The surface this antibody Fv covered was a largely helical face of the crAss001_48 related protein from Limosilactobacillus, rich in lysines and acidic residues with a few hydrophobic side chains between them. All structures and binding effects described here were computed, and none was measured.

Target: MIKENEPDYIKRMHEELDMLGLRIEKLKAFYNTRYMRRLPEFTCYLMKKQLKLMKAYQETLKLRIKYEESEVKEHEESTGE

Starting Fv: VH: QVQLQESGPGLVKPSETLSLTCTVSGFSVSNYVWHWVRQAPGKGLEWLGVIYRSGLTAYNTPFTSRLTISVDTSKNQFSLKLSSVTAADTAVYYCARANIQALDHWGQGTLVTVSS VL: EIVLTQSPDFQSVTPKEKVTITCRASQSVESNLHWYQQKPDQSPKLLIKHANTLASGIPSRFSGSGSGTDFTLTINSLEAEDAATYYCQQSESLPWTFGQGTKLEIK

Modelled complex:
Amino acid sequence: MIKENEPDYIKRMHEELDMLGLRIEKLKAFYNTRYMRRLPEFTCYLMKKQLKLMKAYQETLKLRIKYEESEVKEHEESTGE
Amino acid sequence: QVQLQESGPGLVKPSETLSLTCTVSGFSVSNYVWHWVRQAPGKGLEWLGVIYRSGLTAYNTPFTSRLTISVDTSKNQFSLKLSSVTAADTAVYYCARANIQALDHWGQGTLVTVSS
Amino acid sequence: EIVLTQSPDFQSVTPKEKVTITCRASQSVESNLHWYQQKPDQSPKLLIKHANTLASGIPSRFSGSGSGTDFTLTINSLEAEDAATYYCQQSESLPWTFGQGTKLEIK
């Protein structure tokens, strides 16, 4: 009951995290195909780098959600909720 | 507090469809990510699949042709249908909520036996 | 798919002792590894999330460490109520997978 009214920006961060996870899975699947073995080495390097950056973003987004949710909880506690 | 409760028939005949429902209390089913996990008697935990806030699903490889996970927002429920069951599908079935990838709330579990 | 191998499969331990359970992943899961406790005839219960973060309501005697492929769950002073089966689980890649479990019993 209490958590049902999260601020909209936190809900959007959760939705973004979900979709980022799915995009990461799609890139991993493509990277492991036979098609990838026929691409230039630099293209493969850039796709590996892209995956690494997306995972770094995923980790940051997890921390942002955790922080923002703790800020909402602290506000509720200080107001006696 | 979030509470999850599985419901459905405890006995299913081979080749039929296993159908389970998870009733969610305390939170809207549309605001979270939901999973199904099962455990054969005396065995470990096996992840079955997920339904995201968007309604998109992903299933464990052996189940992609047989498993459907869906949400009914009007009843605040999500469900599992597993078709063409065999004795190998006998297990305790759990529904669970994910919060940032960790399964932080689990239902009580319901045993489904597949037998003639 | 990522295979998680726990050690040991079974351990009989004395109360108040320190218990260590390990989980090894077949490829890196970074910090996307979680630990669950399951008592007989009960649902799993989240203990540790993201390798080292204690879940809400879990006693501080539980802790987790590791990253990449090697992870450890530690119970610093075992209580009788900690007799259970413990599972690690990775969320780095679909399908999500669990370790085979480690059963702890009290001597």
């Amino acid at each position: 009951m209490i958590k049902e009214n999260e601020p909209d920006y936190i809900k959007r961060m959760h939705e973004e995290l979900d979709m980022l996870g799915l995009r990461i899975e799609k890139l991993k699947a493509f990277y492991n195909t036979r098609y990838m073995r026929r691409l230039p080495e630099f293209t493969c390097y850039l796709m590996k780098k892209q995956l690494k950056l997306m995972k770094a973003y995923q980790e940051t987004l997890k921390l942002r959600i955790k922080y923002e949710e703790s800020e909402v909880k602290e506000h509720e506690e200080s107001t006696g909720e | 507090q979030v509470q999850l409760q599985e419901s459905g028939p405890g006995l299913v005949k081979p080749s039929e469809t296993l159908s389970l429902t998870c009733t969610v209390s305390g939170f809207s089913v549309s605001n979270y990510v939901w999973h199904w996990v099962r455990q054969a008697p005396g065995k470990g935990l096996e992840w079955l699949g997920v339904i995201y806030r968007s309604g998109l699903t992903a299933y464990n490889t052996p189940f992609t042709s047989r498993l459907t996970i869906s949400v009914d927002t009007s009843k605040n429920q999500f469900s599992l249908k597993l078709s063409s069951v065999t004795a190998a599908d006998t297990a305790v079935y759990y529904c669970a909520r994910a919060n940032i990838q960790a399964l932080d709330h689990w239902g009580q579990g319901t045993l489904v036996t597949v037998s003639s | 798919e990522i295979v998680l191998t726990q050690s040991p499969d079974f351990q009989s331990v004395t109360p108040k002792e320190k218990v260590t359970i390990t989980c090894r992943a077949s490829q890196s899961v970074e910090s996307n590894l979680h630990w669950y406790q399951q008592k007989p005839d009960q649902s799993p219960k989240l203990l540790i999330k993201h390798a080292n973060t204690l879940a809400s309501g879990i006693p501080s005697r539980f802790s987790g460490s590791g990253s990449g492929t090697d992870f450890t769950l530690t119970i610093n002073s075992l209580e009788a109520e900690d007799a259970a089966t413990y599972y690690c689980q990775q969320s780095e890649s679909l399908p999500w997978t669990f370790g085979q479990g480690t059963k702890l019993e009290i001597k």

Numbering is sequential along each chain, and binder residues are always marked heavy or light. At the start, heavy Tyr52, Arg53 and Leu56 covered the target from His14 to Leu22, while heavy Ile100 lay against target His14, Lys62 and Ile65. The third light-chain loop met target Glu25, Lys28 and Lys55. This design was the first baseline.

## Heavy Y32P

The heavy Y32P mutant scored far below the baseline. The tyrosine, in CDR-H1, had no consistent target contact, yet with proline the complex could not be modelled reliably. Proline restricts the backbone and removes an amide hydrogen, so it may have distorted the loop.

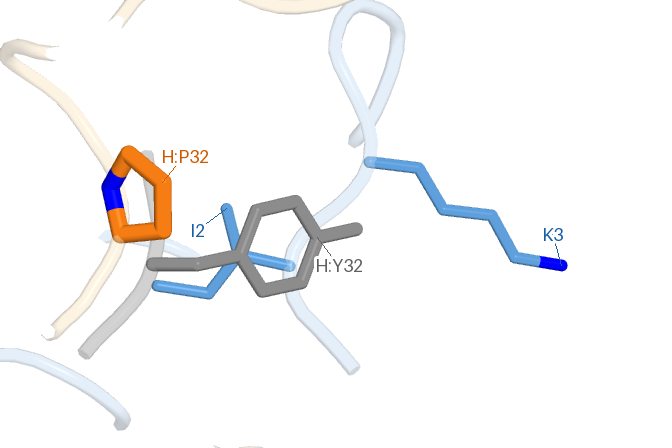
Heavy Y32P near target Ile2 and Lys3, with the old side chain in gray, the new one in orange and target residues in blue. Dashes in these pictures mark polar contacts in a single prediction; only those that persist from model to model count as bonds in the text.

## Heavy L56Q

Heavy L56Q was predicted to strengthen binding and became the baseline. In CDR-H2, leucine had rested against target Met19 and Leu22, and glutamine kept only Leu22. Elsewhere, heavy Phe27 picked up target Ile2. These contacts do not clearly explain the gain, although an amide may suit the polar surroundings better.

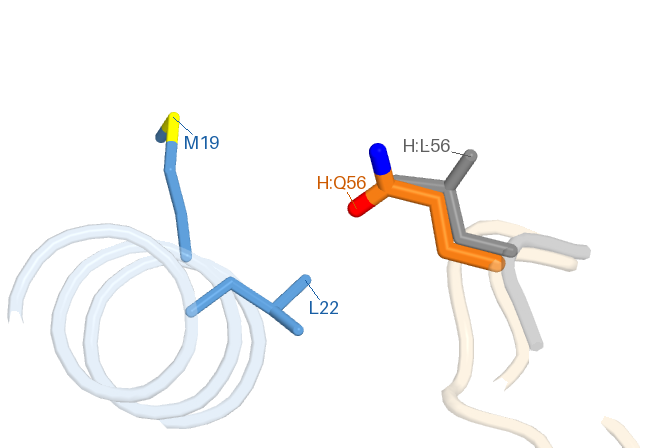
Heavy L56Q beside target Met19 and Leu22.

## Heavy N99H, light T53E

With heavy N99H and light T53E, the modelled interaction got stronger, and both swaps were kept. Heavy Asn99 in CDR-H3 had only grazed target Lys3 and His14, whereas histidine hydrogen-bonded to target Glu69. In CDR-L2, the glutamate formed a salt bridge to target Lys66 where threonine had made no lasting contact. Each swap found a complementary partner, so either could have helped. The heavy Phe27 contact with target Ile2 disappeared.

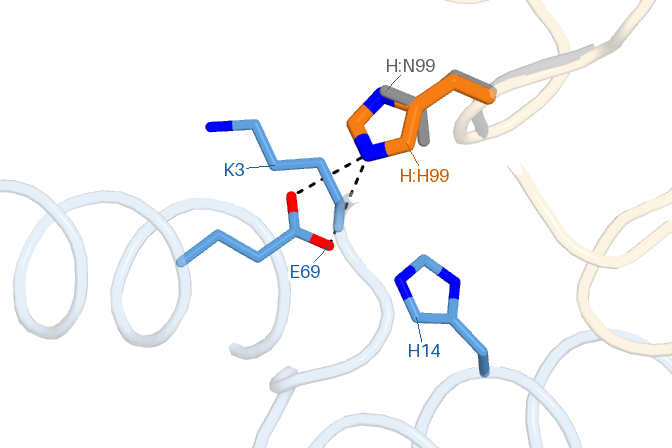
Heavy N99H with target Lys3, His14 and Glu69.

## Heavy H99S, light E92Y

Combining heavy H99S with light E92Y was predicted to be strongly deleterious. Serine, probably too short, lost the hydrogen bond to target Glu69. Light Glu92 in CDR-L3 had formed salt bridges to target Lys28 and Lys55, whereas tyrosine merely leaned on Lys55. A bridge that light Glu30 made to that lysine in the baseline also went. Leaving these lysines without acidic partners was plausibly costly.

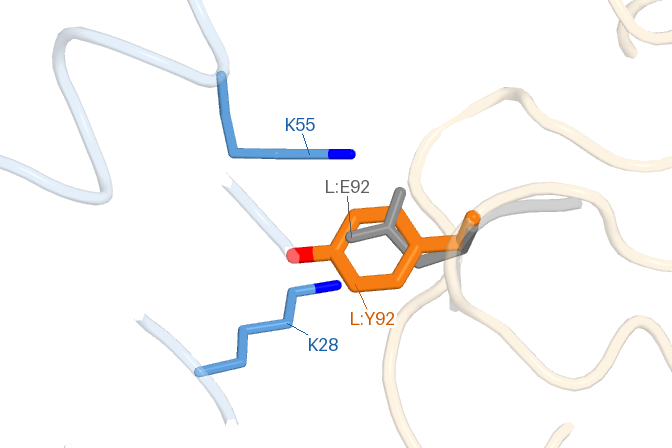
Light E92Y with target Lys28 and Lys55.

## Heavy H99R and Q101L

The mutant carrying heavy H99R and Q101L scored level with the baseline and was not kept. Arginine replaced histidine's hydrogen bond with salt bridges to target Glu6 and Glu69, and also engaged target His14. Leucine gave up glutamine's hydrogen bond to target Lys62. Heavy-chain packing rearranged, and light Glu92 lost its bridge to target Lys28, so gains and losses may have cancelled.

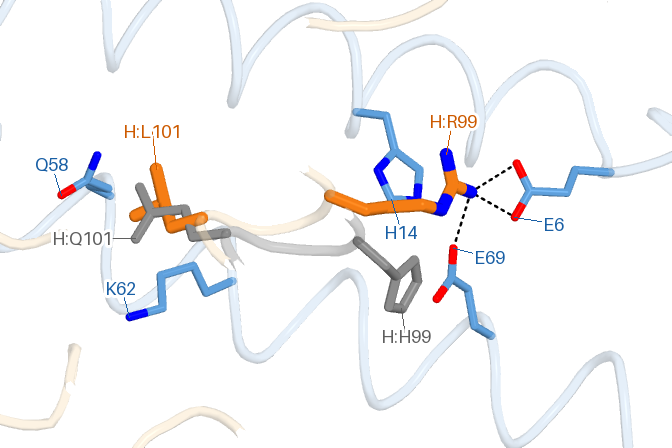
Heavy H99R and Q101L among target Glu6, His14, Gln58, Lys62 and Glu69.

## Heavy G26L, light E53R and L94D

Together, heavy G26L, light E53R and light L94D were predicted to weaken binding greatly. Light Arg53 put a positive charge beside target Lys66 in place of a salt bridge. Light Asp94 kept leucine's backbone hydrogen bond and packing with target Glu25, but brought two acids together. Heavy Leu26 only brushed target Ile2. The binder shifted and lost bridges to target Lys28 and Lys55, with charge repulsion a likely cause.

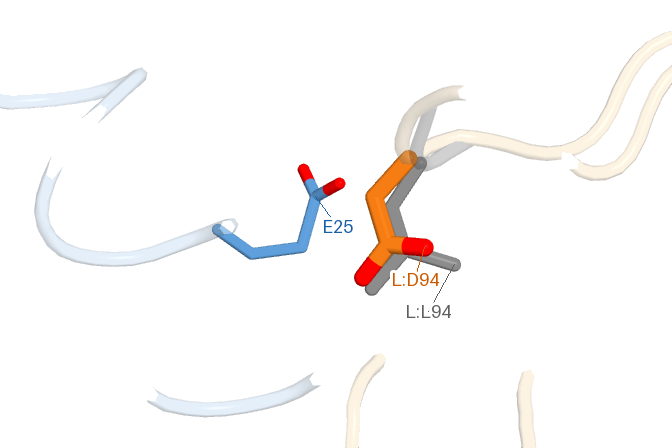
Light L94D next to target Glu25.

## Heavy V33H

Heavy V33H was expected to make a much weaker binder. The CDR-H1 valine had scarcely reached target Asp18, and with histidine no dependable binding arrangement emerged. A larger, polar ring may not fit here, though the contacts cannot establish that.

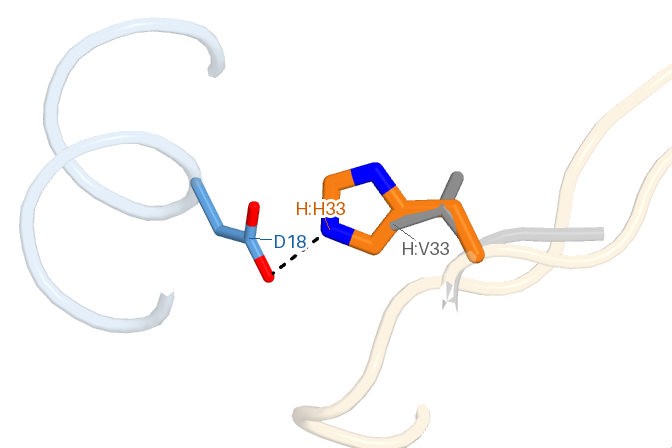
Heavy V33H near target Asp18.

## Heavy S28R, light N32K and S93Y

The combination of heavy S28R, light N32K and light S93Y scored far below the baseline. Heavy Arg28 kept a backbone hydrogen bond to target Glu4 and added a salt bridge. Light Lys32 in CDR-L1 engaged target Gln58 and Glu59, abandoning asparagine's hydrogen bond to target Lys62. Light Tyr93 rested against target Lys28 where serine had hydrogen-bonded. The bonds to those lysines may have mattered more than the new charge pairs.

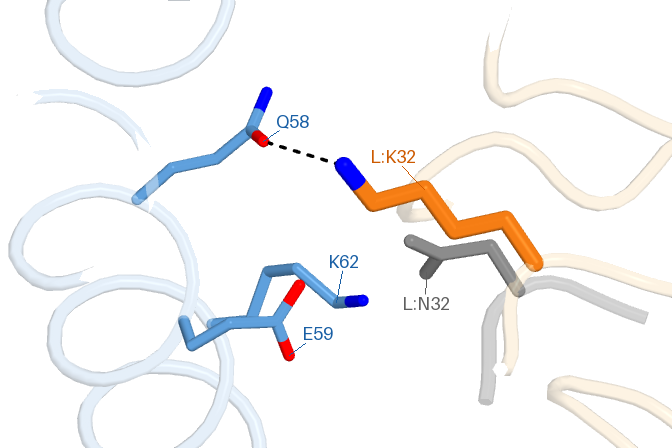
Light N32K with target Gln58, Glu59 and Lys62.

## Heavy G26L, H99D and Q101D

The modelled interaction got weaker with heavy G26L, H99D and Q101D. Heavy Asp101 turned the hydrogen bond with target Lys62 into a salt bridge, but heavy Asp99 faced target Glu69 with a like charge instead of a hydrogen bond. Heavy Leu26 hardly met the target, and heavy Ile100 lost its baseline packing on target Lys66. The repulsion and lost contacts may have outweighed the new bridge.

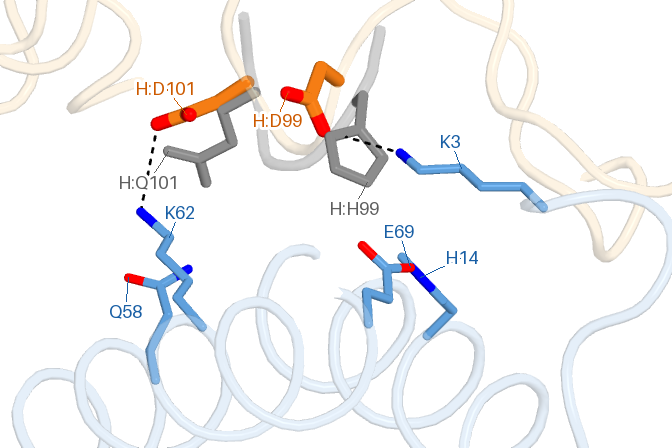
Heavy Q101D and H99D with target Lys3, His14, Gln58, Lys62 and Glu69.

## Heavy Y32R and V33M, light E92K

Heavy Y32R and V33M with light E92K were predicted to be highly deleterious. Both heavy positions went from glancing to firm contact, arginine with target Glu6 and His14, and methionine with target Asp18. Light Lys92 retained the backbone hydrogen bond to target Lys28, but lost the glutamate's salt bridges and sat near target Lys55, which also parted from light Glu30. Charge reversal is the likeliest explanation, although CDR-H2 contacts changed too.

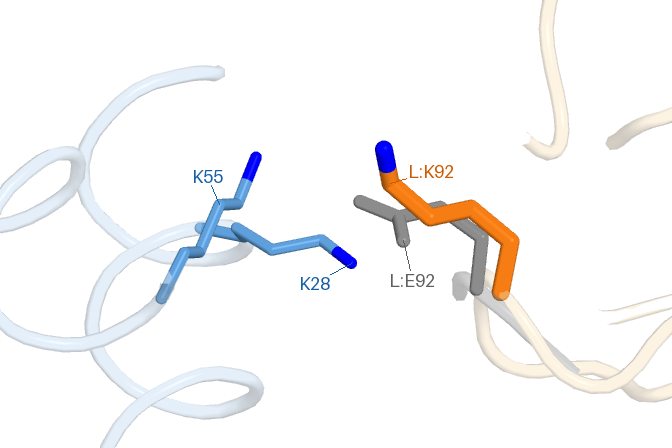
Light E92K beside target Lys28 and Lys55.

## Heavy A98D and H99Y, light E53T

A weaker binder was expected from heavy A98D and H99Y plus light E53T. Heavy position 98 stayed clear of the target, and heavy Tyr99 preserved the hydrogen bond to target Glu69 while adding packing. Returning to light Thr53 removed the salt bridge with target Lys66, the most evident loss and a plausible cause.

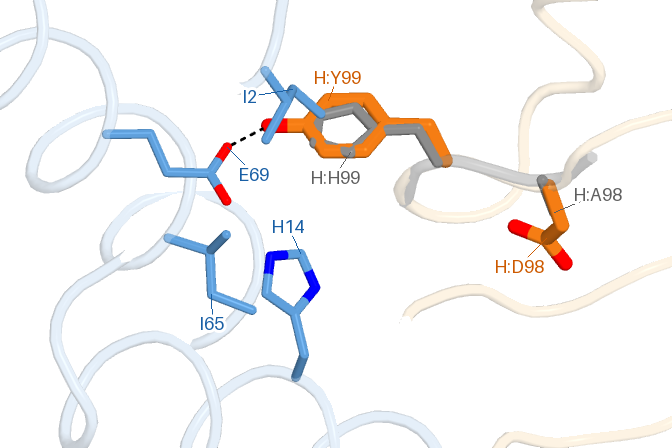
Heavy H99Y and A98D with target Ile2, His14, Ile65 and Glu69.

## Heavy W34H, light A55E and E92D

Heavy W34H with light A55E and E92D scored above the baseline, and all three swaps were carried forward. Neither heavy position 34 nor light position 55 had a persistent target contact before or after. Light Asp92 reproduced glutamate's bridges to target Lys28 and Lys55, along with the backbone hydrogen bond. The contacts leave the improvement unexplained; loop support or longer-range electrostatics could have contributed.

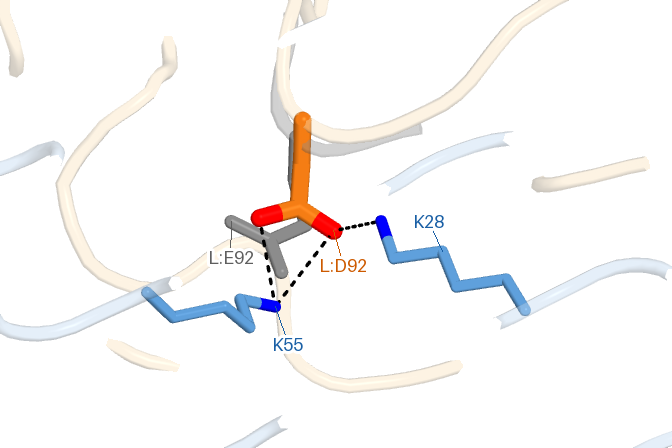
Light E92D with target Lys28 and Lys55.

## Heavy N31I, R53Y and I100A

Heavy N31I, R53Y and I100A were predicted to weaken binding severely. In the baseline, heavy Asn31 hydrogen-bonded to target Glu4, heavy Arg53 held target His14 and Asp18, and heavy Ile100 lay across target Lys62, Ile65 and Lys66. The mutant could not be placed with confidence, perhaps because several anchors went at once.

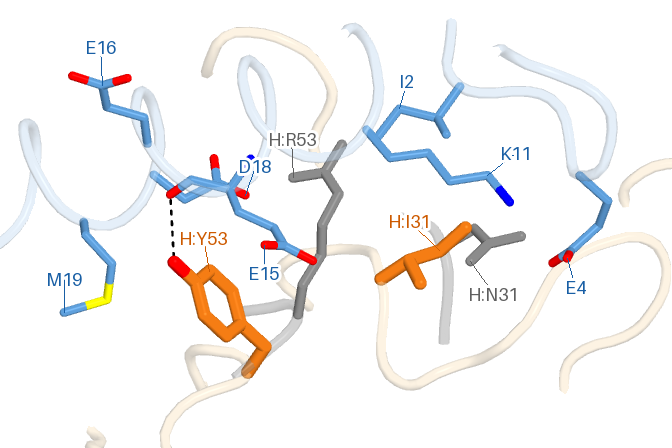
Heavy R53Y and N31I near target residues including Glu4, Glu15 and Asp18.

## Light L94S

Light L94S was predicted to be neutral, and leucine stayed. Serine maintained both the packing and the backbone hydrogen bond with target Glu25. This suggests that a large hydrophobic side chain was unnecessary here, and that any harm from the earlier aspartate came from its charge.

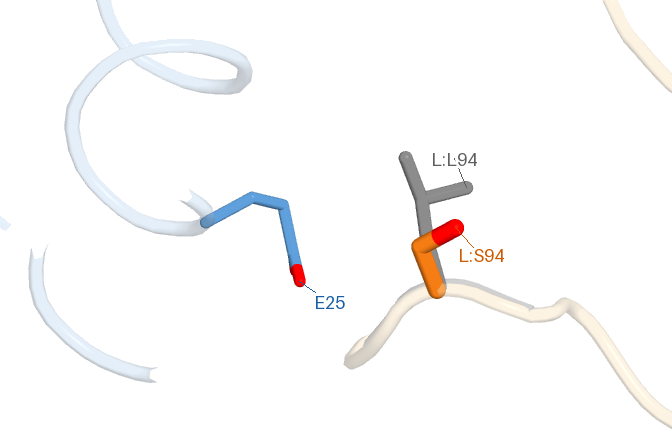
Light L94S beside target Glu25.

## Heavy S28T, light S93I

With heavy S28T and light S93I, the mutant scored below the baseline. Heavy Thr28 lost serine's backbone hydrogen bond to target Glu4, and light Ile93 exchanged a hydrogen bond to target Lys28 for packing. As with the earlier tyrosine, bulk seemed a poor substitute for light Ser93, though neither swap was tested alone.

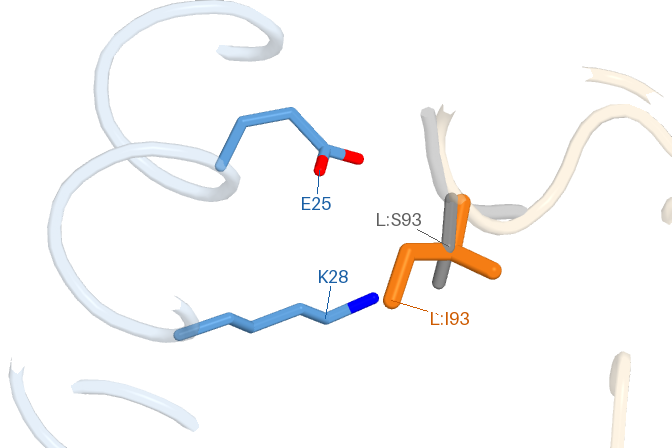
Light S93I with target Glu25 and Lys28.

## Heavy A98D

On its own, heavy A98D left the modelled interaction essentially unchanged and was not retained. Neither side chain engaged the target, although heavy Ile100 gained packing on target His14. The earlier mutant containing this swap therefore probably suffered from its other changes.

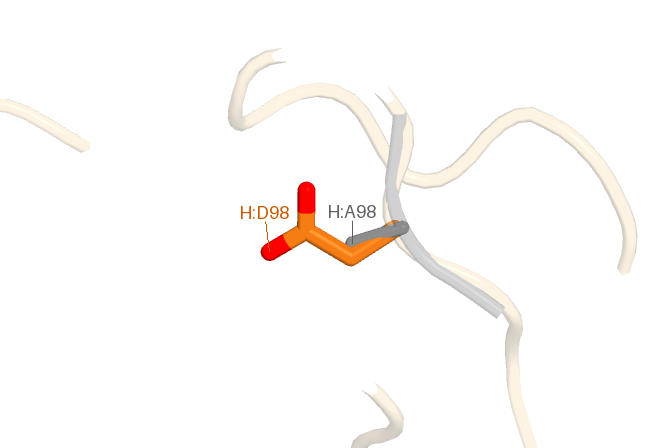
Heavy A98D, with no target residue close enough to draw.

## Heavy S28T, R53H and H105A

Heavy S28T, R53H and H105A were predicted to be deleterious. Heavy His53 still lay against target His14 but no longer hydrogen-bonded to it, and hydrogen bonds replaced arginine's salt bridge to target Asp18. Heavy Thr28 held on to target Glu4 this time, while heavy position 105 remained out of contact. Losing the charge pair seems the most plausible cost.

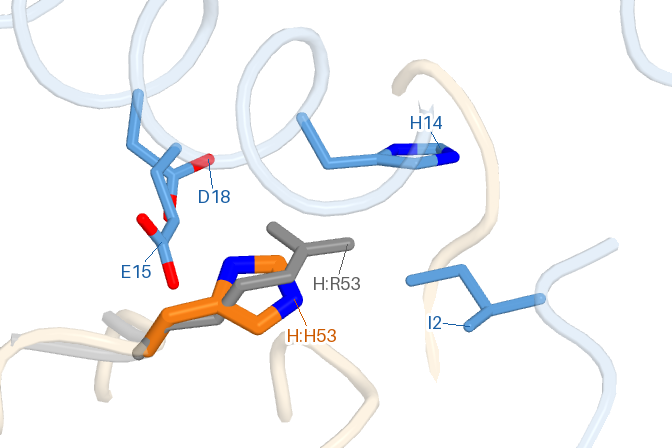
Heavy R53H with target Ile2, His14, Glu15 and Asp18.

## Heavy R53G and I100V, light E30D

The modelled interaction got much weaker with heavy R53G, heavy I100V and light E30D. Glycine lost arginine's hold on target His14 and Asp18, and valine kept target Lys62 but not Ile65 or Lys66. Light Asp30 still bridged to target Lys55 but sat near the like charge of target Glu59, and light His50 let go of target Lys66. Trimming both heavy side chains probably left too little contact.

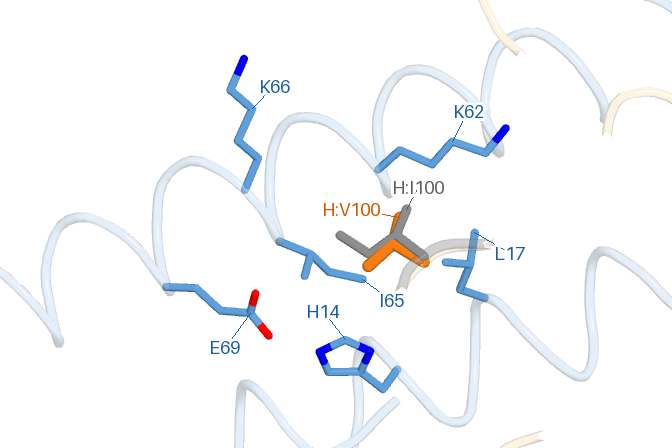
Heavy I100V among target His14, Leu17, Lys62, Ile65, Lys66 and Glu69.

## The resulting design

The best design carried heavy W34H, L56Q and N99H with light T53E, A55E and E92D. It was expected to be a much stronger binder than the starting Fv.

Final Fv: VH: QVQLQESGPGLVKPSETLSLTCTVSGFSVSNYVHHWVRQAPGKGLEWLGVIYRSGQTAYNTPFTSRLTISVDTSKNQFSLKLSSVTAADTAVYYCARAHIQALDHWGQGTLVTVSS VL: EIVLTQSPDFQSVTPKEKVTITCRASQSVESNLHWYQQKPDQSPKLLIKHANELESGIPSRFSGSGSGTDFTLTINSLEAEDAATYYCQQSDSLPWTFGQGTKLEIK

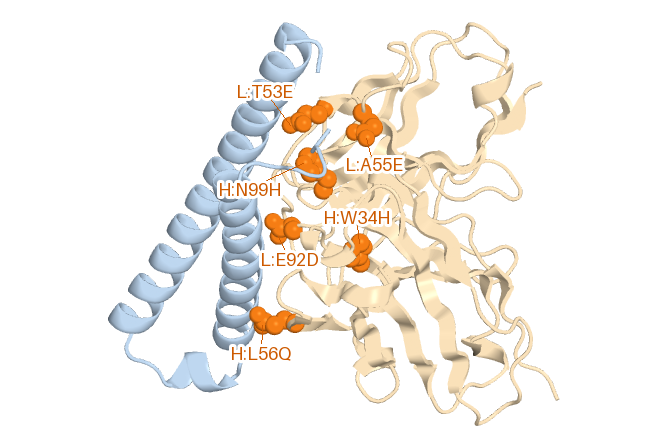
The final complex, with the target pale blue, the binder pale orange and side chains that differ from the start as orange spheres.

The predictions favored acids facing the target's lysines: aspartate or glutamate at light 92 for Lys28 and Lys55, light Glu30 for Lys55, and light Glu53 for Lys66. Around them, they favored keeping hydrogen-bonding side chains, with light Ser93 at target Lys28, and light Asn32 and heavy Gln101 at target Lys62. The heavy chain did best with Arg53 against target His14 and Asp18, heavy Gln56 beside target Leu22, heavy Ile100 providing hydrophobic bulk, and a donor such as heavy His99 for target Glu69. Most of these preferences were inferred from combined swaps.

The predictions disfavored like charges near target Glu25, Lys55, Lys66 or Glu69, smaller side chains at heavy 53 and 100, and proline at heavy 32 or histidine at heavy 33. Added contacts did not improve predicted binding when the existing polar bonds to the target's lysines were given up along the way.